# Nanobody variants against a YqcG toxin domain

The target was a bacterial toxin YqcG C-terminal domain-containing protein: MECPTNGVAPTTKPKPYSNPRNRPKYAEGQVEKVWENAKQADGKVYDPNTGAELTWDPTKPRTRQWDMGHKPGKKYADLHKDYMDGKITKEEFLREYRDPNKYWPEDWLENQSHKWE

The starting nanobody, numbered sequentially along its chain, was: DVQLVESGGGLVQPGGSLRLSCAASGRTSSILLMGWFRQAPGKEREFIGAINWKKGVTYYALSEKGRFTISRDNSKNTLYLQMNSLRPEDTAVYYCAANLRGSGSYRNPSYWGQGTLVTVSS

The predicted pose of the binder on its target:
Amino acid sequence: MECPTNGVAPTTKPKPYSNPRNRPKYAEGQVEKVWENAKQADGKVYDPNTGAELTWDPTKPRTRQWDMGHKPGKKYADLHKDYMDGKITKEEFLREYRDPNKYWPEDWLENQSHKWE
Amino acid sequence: DVQLVESGGGLVQPGGSLRLSCAASGRTSSILLMGWFRQAPGKEREFIGAINWKKGVTYYALSEKGRFTISRDNSKNTLYLQMNSLRPEDTAVYYCAANLRGSGSYRNPSYWGQGTLVTVSS
């Protein structure tokens, strides 16, 4: 068996989730928990920044109904950088990403960056 | 463009209650969202909850279910945090924060108060 200690090119295979566009899947039940926790006394859910009412038909894809908006805190880019820099493990990265407490529902048509600018 | 000043912090025994206030001044008509954070020694700043300023709808971190209540008085431009059943783990510097129309990044409040210390100890 070959064991070359020089001339071995760095592996081209990235760490899991190294591409920032390839986000992990949410945990089972996470999306539902985020929605349920956002319900107000009137049974409705609202965009936290604009106050617009959100609706959800769970029999259809969520992607055009509402977004999993990250609450104030460490944003995905910073979390991902910490993971890629080795400051946190894959397990720590996933635990943070999959924590329903980190999210609230937001209006998918109203890009948050535009609303905050 | 907006200044935030917290008050009401202090020493309280476990099981006690405390009400924090955050007075906003300046461009208060542009406030979209106001919220509370805390930072315990050696820990990262933690989101507690927020209120949509115009509609009055509140949002809470899951970890604060049932003990903390956020409210506002728009006539005084003041945000409140009512904290009940306090525990030593609630010891932290508490911060008020705000996002305004046309300011700040999409996930971080643009304006912060200086903080008020809450100590929960026997």
């Amino acid at each position: 068996m070959e064991c070359p200690t020089n001339g071995v090119a760095p592996t081209t295979k990235p760490k899991p989730y190294s591409n920032p566009r390839n986000r992990p899947k949410y945990a089972e039940g996470q999306v539902e928990k985020v929605w349920e926790n956002a319900k107000q006394a009137d049974g409705k859910v609202y965009d936290p920044n604009t106050g617009a009412e959100l609706t959800w038909d769970p029999t259809k894809p969520r992607t055009r109904q509402w977004d999993m908006g990250h609450k104030p805190g460490k944003k995905y880019a910073d979390l991902h950088k910490d993971y890629m820099d080795g400051k946190i493990t894959k397990e720590e990265f996933l635990r943070e990403y999959r924590d329903p407490n980190k999210y609230w529902p937001e209006d998918w048509l109203e890009n948050q960056s535009h609303k905050w600018e | 463009d907006v200044q935030l000043v917290e008050s009401g912090g202090g020493l309280v025994q476990p099981g006690g209650s405390l009400r924090l206030s955050c007075a906003a001044s300046g461009r208060t008509s542009s406030i979209l969202l106001m919220g509370w954070f805390r930072q315990a020694p050696g820990k990262e700043r933690e989101f507690i909850g927020a209120i949509n300023w115009k509609k009055g709808v509140t949002y809470y971190a899951l970890s604060e279910k049932g003990r903390f209540t956020i409210s506002r008085d728009n006539s005084k431009n003041t945000l409140y945090l009512q904290m009940n059943s306090l525990r030593p783990e609630d010891t932290a510097v508490y911060y008020c924060a705000a996002n305004l129309r046309g300011s700040g990044s999409y996930r971080n409040p643009s304006y912060w108060g200086q903080g008020t210390l809450v100590t929960v100890s026997s």

All structures and binding effects described here are model predictions, not laboratory measurements.

## 1. V57Y

V57Y, in the nanobody's CDR2 loop, was predicted to diminish binding sharply. Valine had rested against target Q40 and Y46, whereas the tyrosine variant could not be placed reliably on the target. The contacts did not reveal why, and the starting design remained the incumbent, the best design so far.

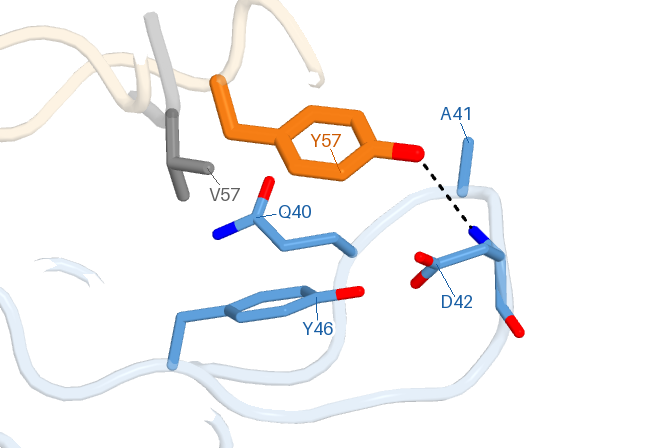
V57Y is shown with the old side chain in gray, the new one in orange, and target Q40, A41, D42 and Y46 in blue. In every panel, a dashed line is a polar contact in that particular model; the description keeps to bonds found in a majority of the models.

## 2. Y106A

With Y106A in CDR3, predicted binding was greatly reduced. The tyrosine had made no consistent target contact, yet trimming it to a methyl group left the model unsure how the proteins met. Its ring may have helped support the loop's shape. The edit was dropped.

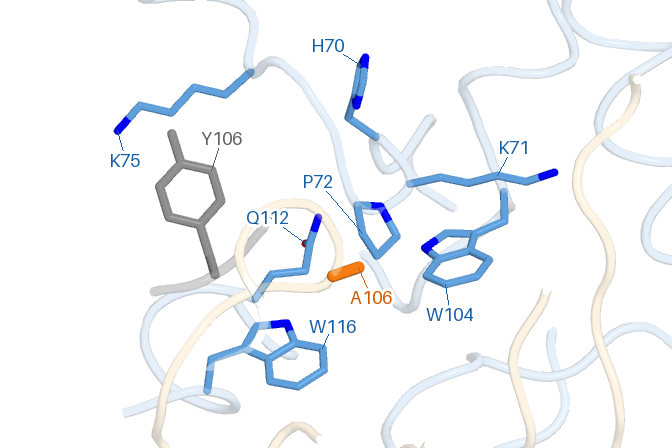
Y106A is overlaid on the earlier design's pose, near target P72, W104 and W116.

## 3. Y59V

The CDR2 variant Y59V came out far behind in the prediction. Y59 had hydrogen-bonded to the backbone of target Y46 and lain against target P48 and W104. Valine is short and has no hydroxyl, so it probably could not do either job. No dependable complex emerged, and Y59 stayed.

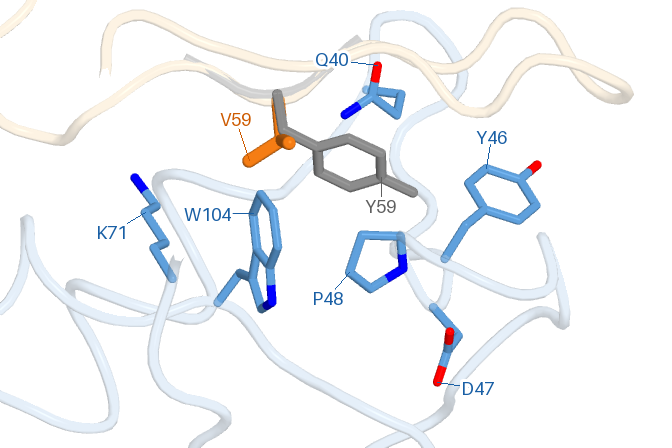
Y59V is superimposed on the earlier pose, with target Y46, P48 and W104.

## 4. Y59W

Y59W made the nanobody much less likely to bind, by the model, and was rejected. Its placement on the target was uncertain, suggesting that aromatic character alone was insufficient. Tryptophan's larger ring system may have fitted poorly beside target P48 and W104, and it cannot reproduce tyrosine's hydrogen-bond geometry.

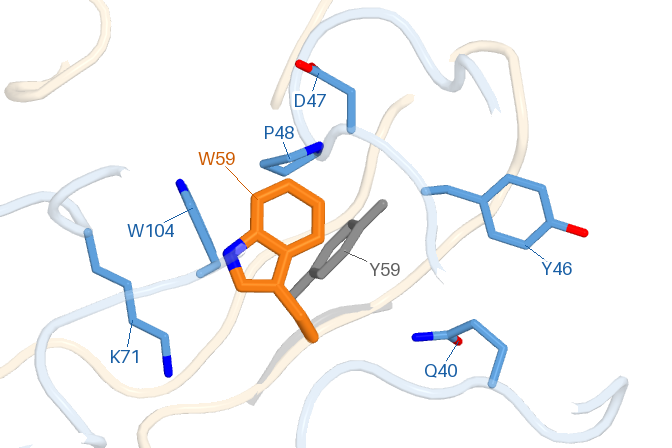
Y59W is laid onto the earlier pose beside target Y46, P48 and W104.

## 5. N108E

N108E, in CDR3, was predicted to boost binding. Asparagine had lacked a steady partner, but glutamate lay against target K75 and formed a salt bridge with it. Its extra reach and negative charge plausibly suited that lysine. Binder L33 also gained contact with target N49, and this variant became the incumbent.

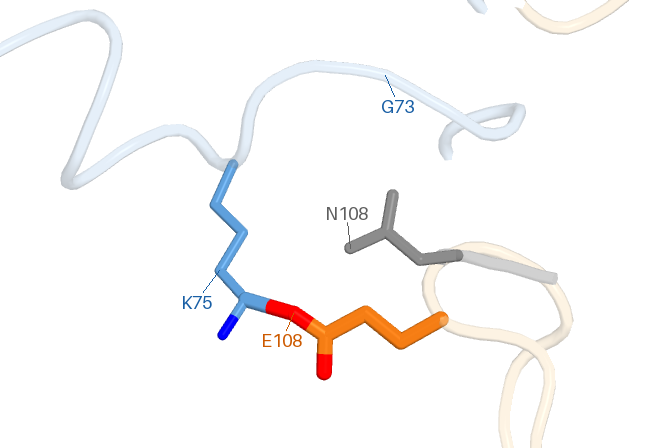
N108E is shown with target G73 and K75.

## 6. N99Y

Adding N99Y in CDR3 put the variant far behind the new incumbent in the prediction. Asparagine had only grazed target N49, and with tyrosine the model found no trustworthy arrangement. The position may have had too little room for a ring. N99 was retained.

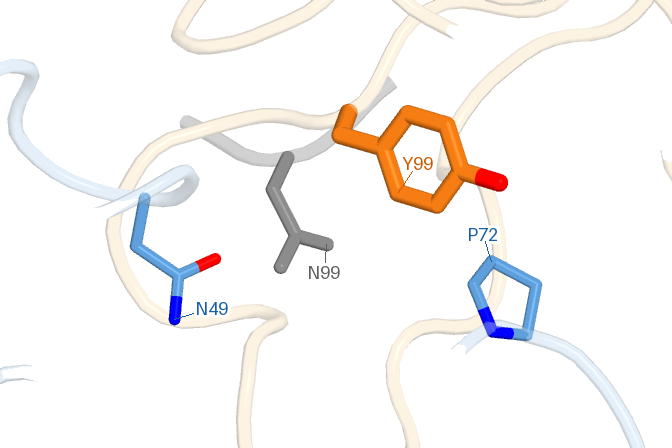
N99Y appears alongside target N49 and P72.

## 7. K55Y

Predicted binding was strongly reduced by K55Y in CDR2. The incumbent's lysine had leaned on target Y46 and G51, while the variant had no well-defined position. A rigid ring perhaps could not follow the surface as lysine's flexible chain had. The incumbent stood.

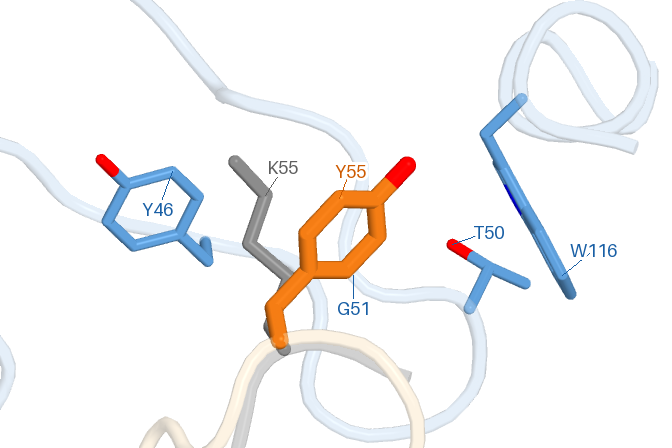
K55Y is drawn with target Y46, T50, G51 and W116.

## 8. G104P

The CDR3 edit G104P was predicted to diminish binding severely and was discarded. Glycine had merely brushed target N49, so lost contact seemed a weak explanation for the absence of a reliable complex. More likely, proline's constrained backbone excluded a loop shape that glycine allowed.

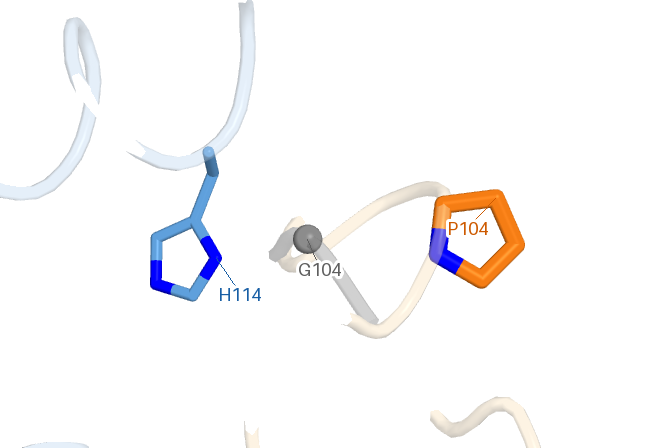
G104P is overlaid on the earlier pose, with target H114.

## 9. Y59R

By the model, the Y59R variant was far less likely to bind, and the incumbent was kept. No convincing arrangement was found. Arginine can donate hydrogen bonds, but its flexible, charged side chain was probably a poor substitute for a ring seated against target P48 and W104.

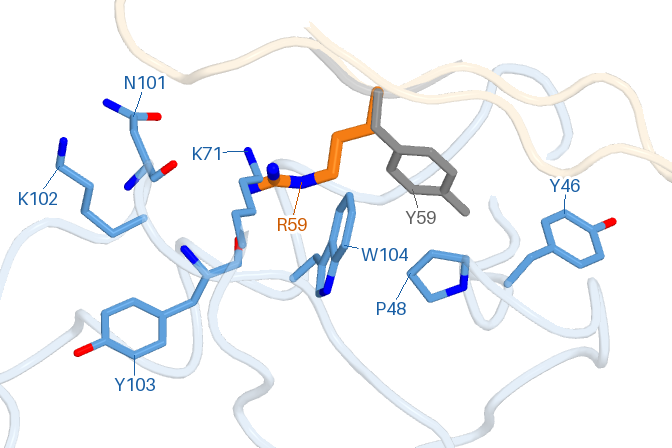
Y59R is placed on the earlier pose among target Y46, P48, K71 and W104.

## 10. S103E

S103E, in CDR3, came out far behind in the prediction and was set aside. Serine had had no regular partner, and glutamate only skimmed target W116. Meanwhile the nanobody shifted, and binder L33 lost its contact with target P48. The longer, charged side chain apparently disturbed the fit while adding little.

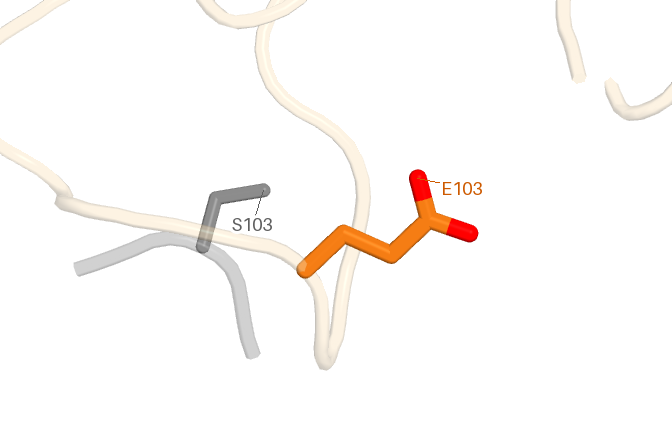
S103E is shown with no target residue near enough to draw.

## 11. Y59V

Y59V, this time alongside N108E, again left predicted binding greatly reduced. The model could not settle on a complex, so the glutamate in CDR3 evidently did not compensate for removing tyrosine's contacts with target Y46, P48 and W104. The incumbent was unchanged.

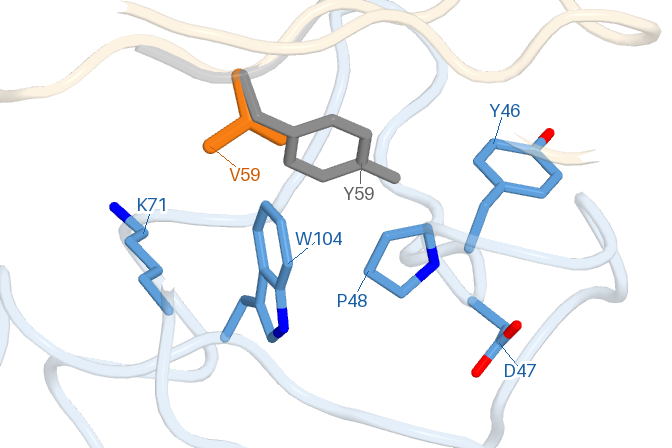
Y59V is superimposed on the earlier pose near target Y46, D47, P48 and W104.

## 12. T58K

The CDR2 edit T58K was predicted to diminish binding and was not kept. Threonine had made no lasting contact, and lysine scarcely reached target Q40. The backbone of binder Y106 gained a hydrogen bond to target N49, but binder framework residue E44 came close to target D82. Repulsion between those negative charges may have outweighed the gain.

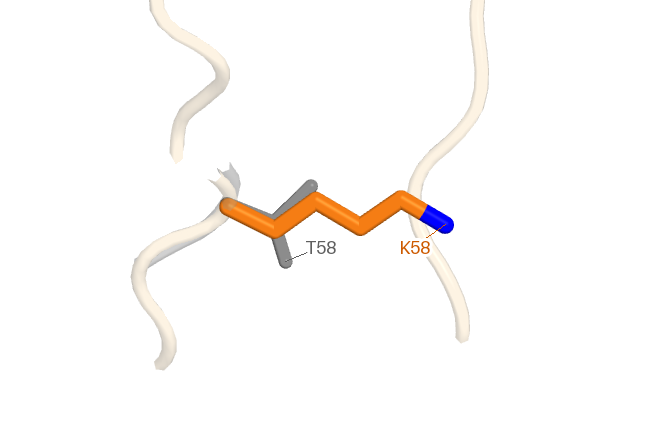
T58K is pictured with no target residue within drawing range.

## 13. Y106M

Y106M left the nanobody much less likely to bind, by the model. In this incumbent, Y106 had rested on target P72, but with methionine no reliable placement emerged. A flexible hydrophobic chain seemingly could not replace the flat ring, and tyrosine stayed.

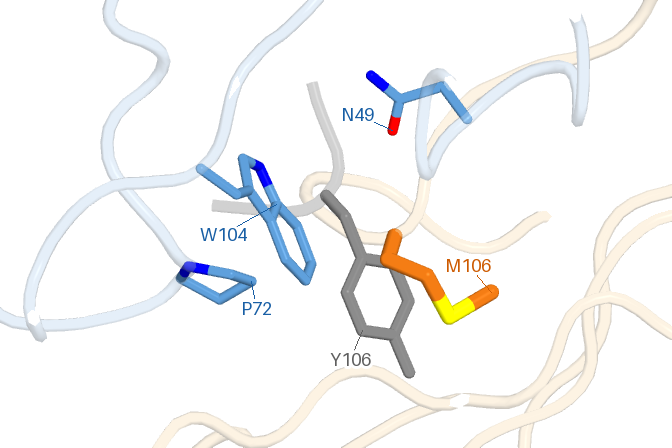
Y106M is shown with target N49, P72 and W104.

## 14. Y106W

Predicted binding was reduced with Y106W, though less drastically than with methionine. Tryptophan exchanged the contact with target P72 for a glancing one with N49. Binder L33 lost its packing against target N49, binder N52 its hydrogen bond to that residue's backbone, and binder E108 its packing against target K75. The bulkier ring probably unsettled its neighbours, and the incumbent held.

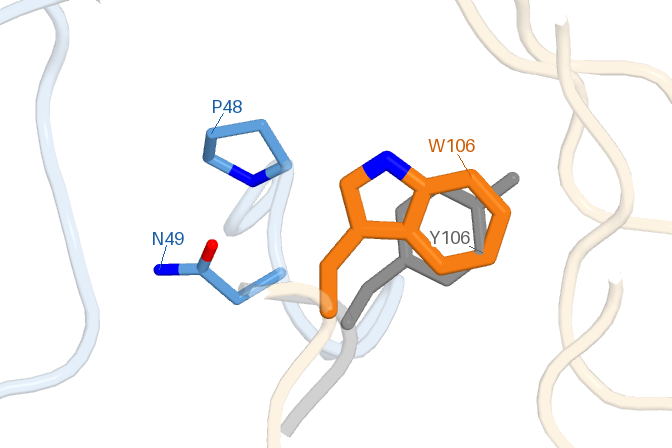
Y106W is shown near target P48 and N49, with the old binder laid onto the new pose.

## 15. V57Y

V57Y, now combined with N108E, came out ahead in the prediction. Tyrosine kept valine's contacts with target Q40 and Y46 and extended to G51, while the backbone of binder T58 gained a hydrogen bond to target Q40. The ring plausibly covered this patch more fully.

The same edit had fared very badly without N108E, so its predicted effect depended on the rest of the sequence, for reasons the contacts left unclear. V57Y/N108E became the incumbent.

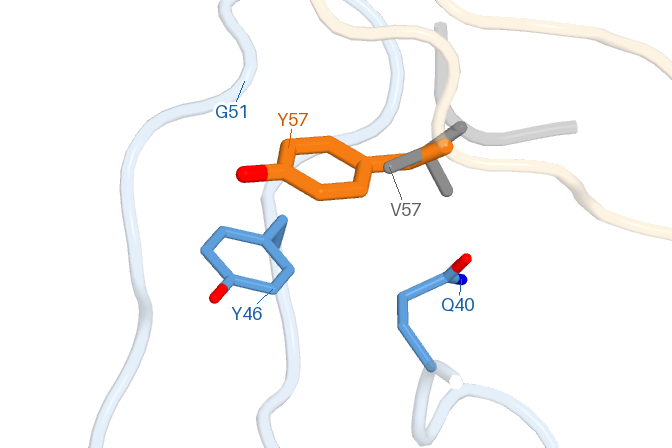
V57Y appears with target Q40, Y46 and G51.

## 16. Y59K

Y59K was predicted to diminish binding heavily relative to the updated incumbent, which was retained. Like arginine, lysine gave no dependable complex. It presumably lacked both the flat face to meet target P48 and W104 and the rigidity to hold a hydrogen bond to the target's Y46 backbone.

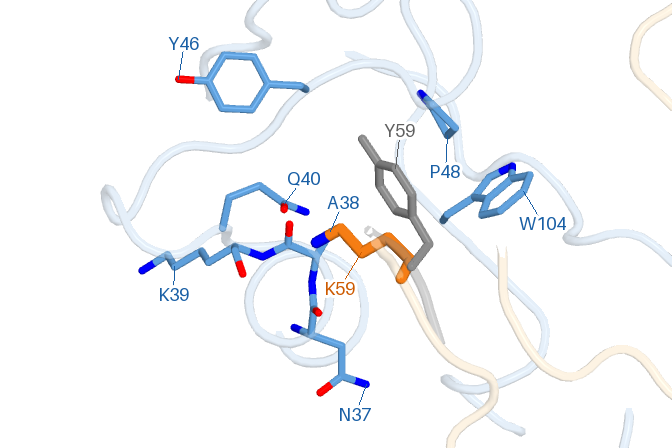
Y59K is overlaid on the earlier pose, with target Q40, Y46, P48 and W104.

## 17. Y59L

The Y59L variant fell far behind in the prediction and was dropped. Its position on the target was unresolved. Leucine offers hydrophobic bulk but no ring or side-chain hydrogen bond, which suggested that a greasy residue alone could not satisfy the site around target Y46, P48 and W104.

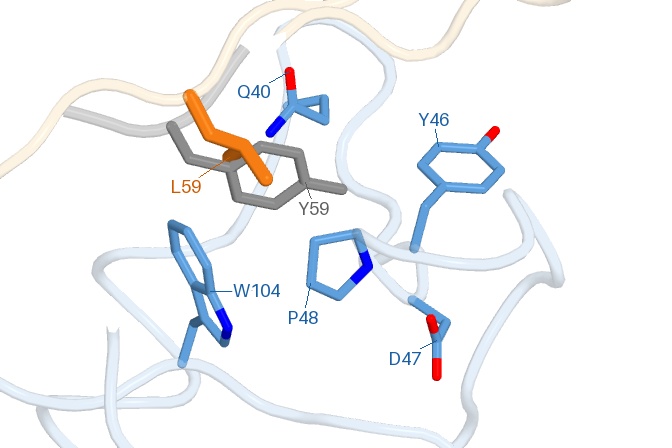
Y59L is drawn beside target Y46, D47, P48 and W104.

## 18. P109F

Predicted binding was improved by P109F in CDR3. Proline had made no persistent contact, whereas phenylalanine settled against target P72, a favorable pairing of aromatic and proline rings. Binder Y106 also gained packing against target E110 and hydrogen bonds to the backbones of target E110 and N111. Removing proline may have freed the loop to rearrange. The edit joined V57Y/N108E in the incumbent.

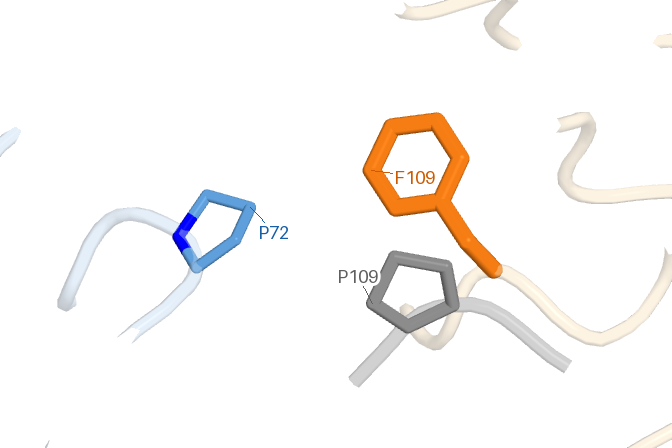
P109F is shown with target P72.

## 19. Y106F

With Y106F, predicted binding was essentially unchanged. Tyrosine had hydrogen-bonded to target E110 and N111 and nestled against both, along with H114 and W116. Phenylalanine, lacking the hydroxyl, only brushed target H114, K115 and W116. The contacts did not explain so even a result, although the ring may have mattered more than its hydrogen bonds. The incumbent kept Y106.

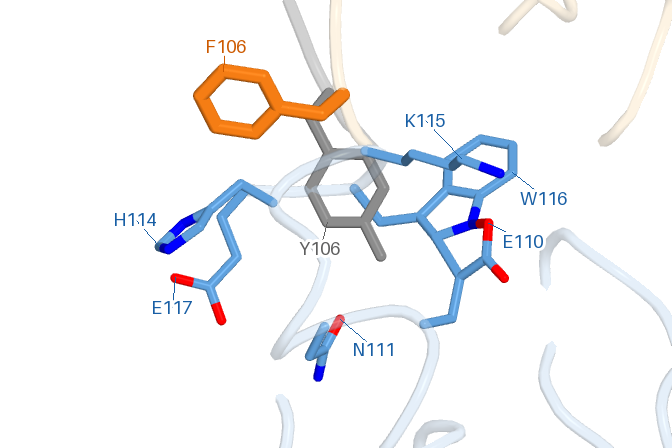
Y106F appears among target E110, N111, H114, K115 and W116.

## The final design and what the target favors

The best design, V57Y/N108E/P109F, came out far ahead of the start in the prediction and had a confidently modelled interface: DVQLVESGGGLVQPGGSLRLSCAASGRTSSILLMGWFRQAPGKEREFIGAINWKKGYTYYALSEKGRFTISRDNSKNTLYLQMNSLRPEDTAVYYCAANLRGSGSYREFSYWGQGTLVTVSS

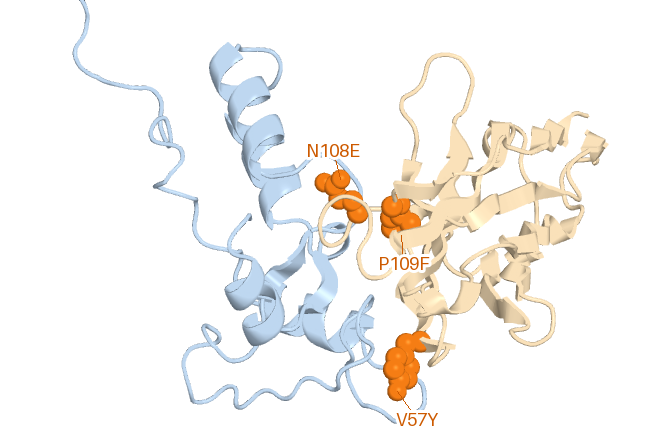
The whole final complex is shown with the target in pale blue, the binder in pale orange, and side chains that differ from the start as orange spheres.

In CDR2, the predictions favored tyrosine at binder position 59, bonded to the target's Y46 backbone and resting on its P48 and W104. Every replacement tried there was very costly. Tyrosine at 57 covered target Q40, Y46 and G51, but helped only with N108E present. Binder L32, L33, N52 and N99 gathered around target N49, while binder framework residues F37 and F47 met target P72.

In CDR3, the predictions favored phenylalanine at 109, against target P72, and a single aromatic ring, tyrosine or phenylalanine, at 106. Glutamate at 108 helped when introduced, although its salt bridge to target K75 was not among the final contacts. There, the unedited binder R107 supplied the charge pairing, with target D47 and E106.

The predictions argued against tyrosine at binder positions 55 and 99, lysine at 58, glutamate at 103, proline at 104, and alanine, methionine or tryptophan at 106. Several of these positions had little direct target contact, so sparse contact was no sign that a residue could safely change. Overall, the model favored preserving Y59 and the small CDR3 residues at 99, 103 and 104, while extending aromatic contact over target Y46 and P72.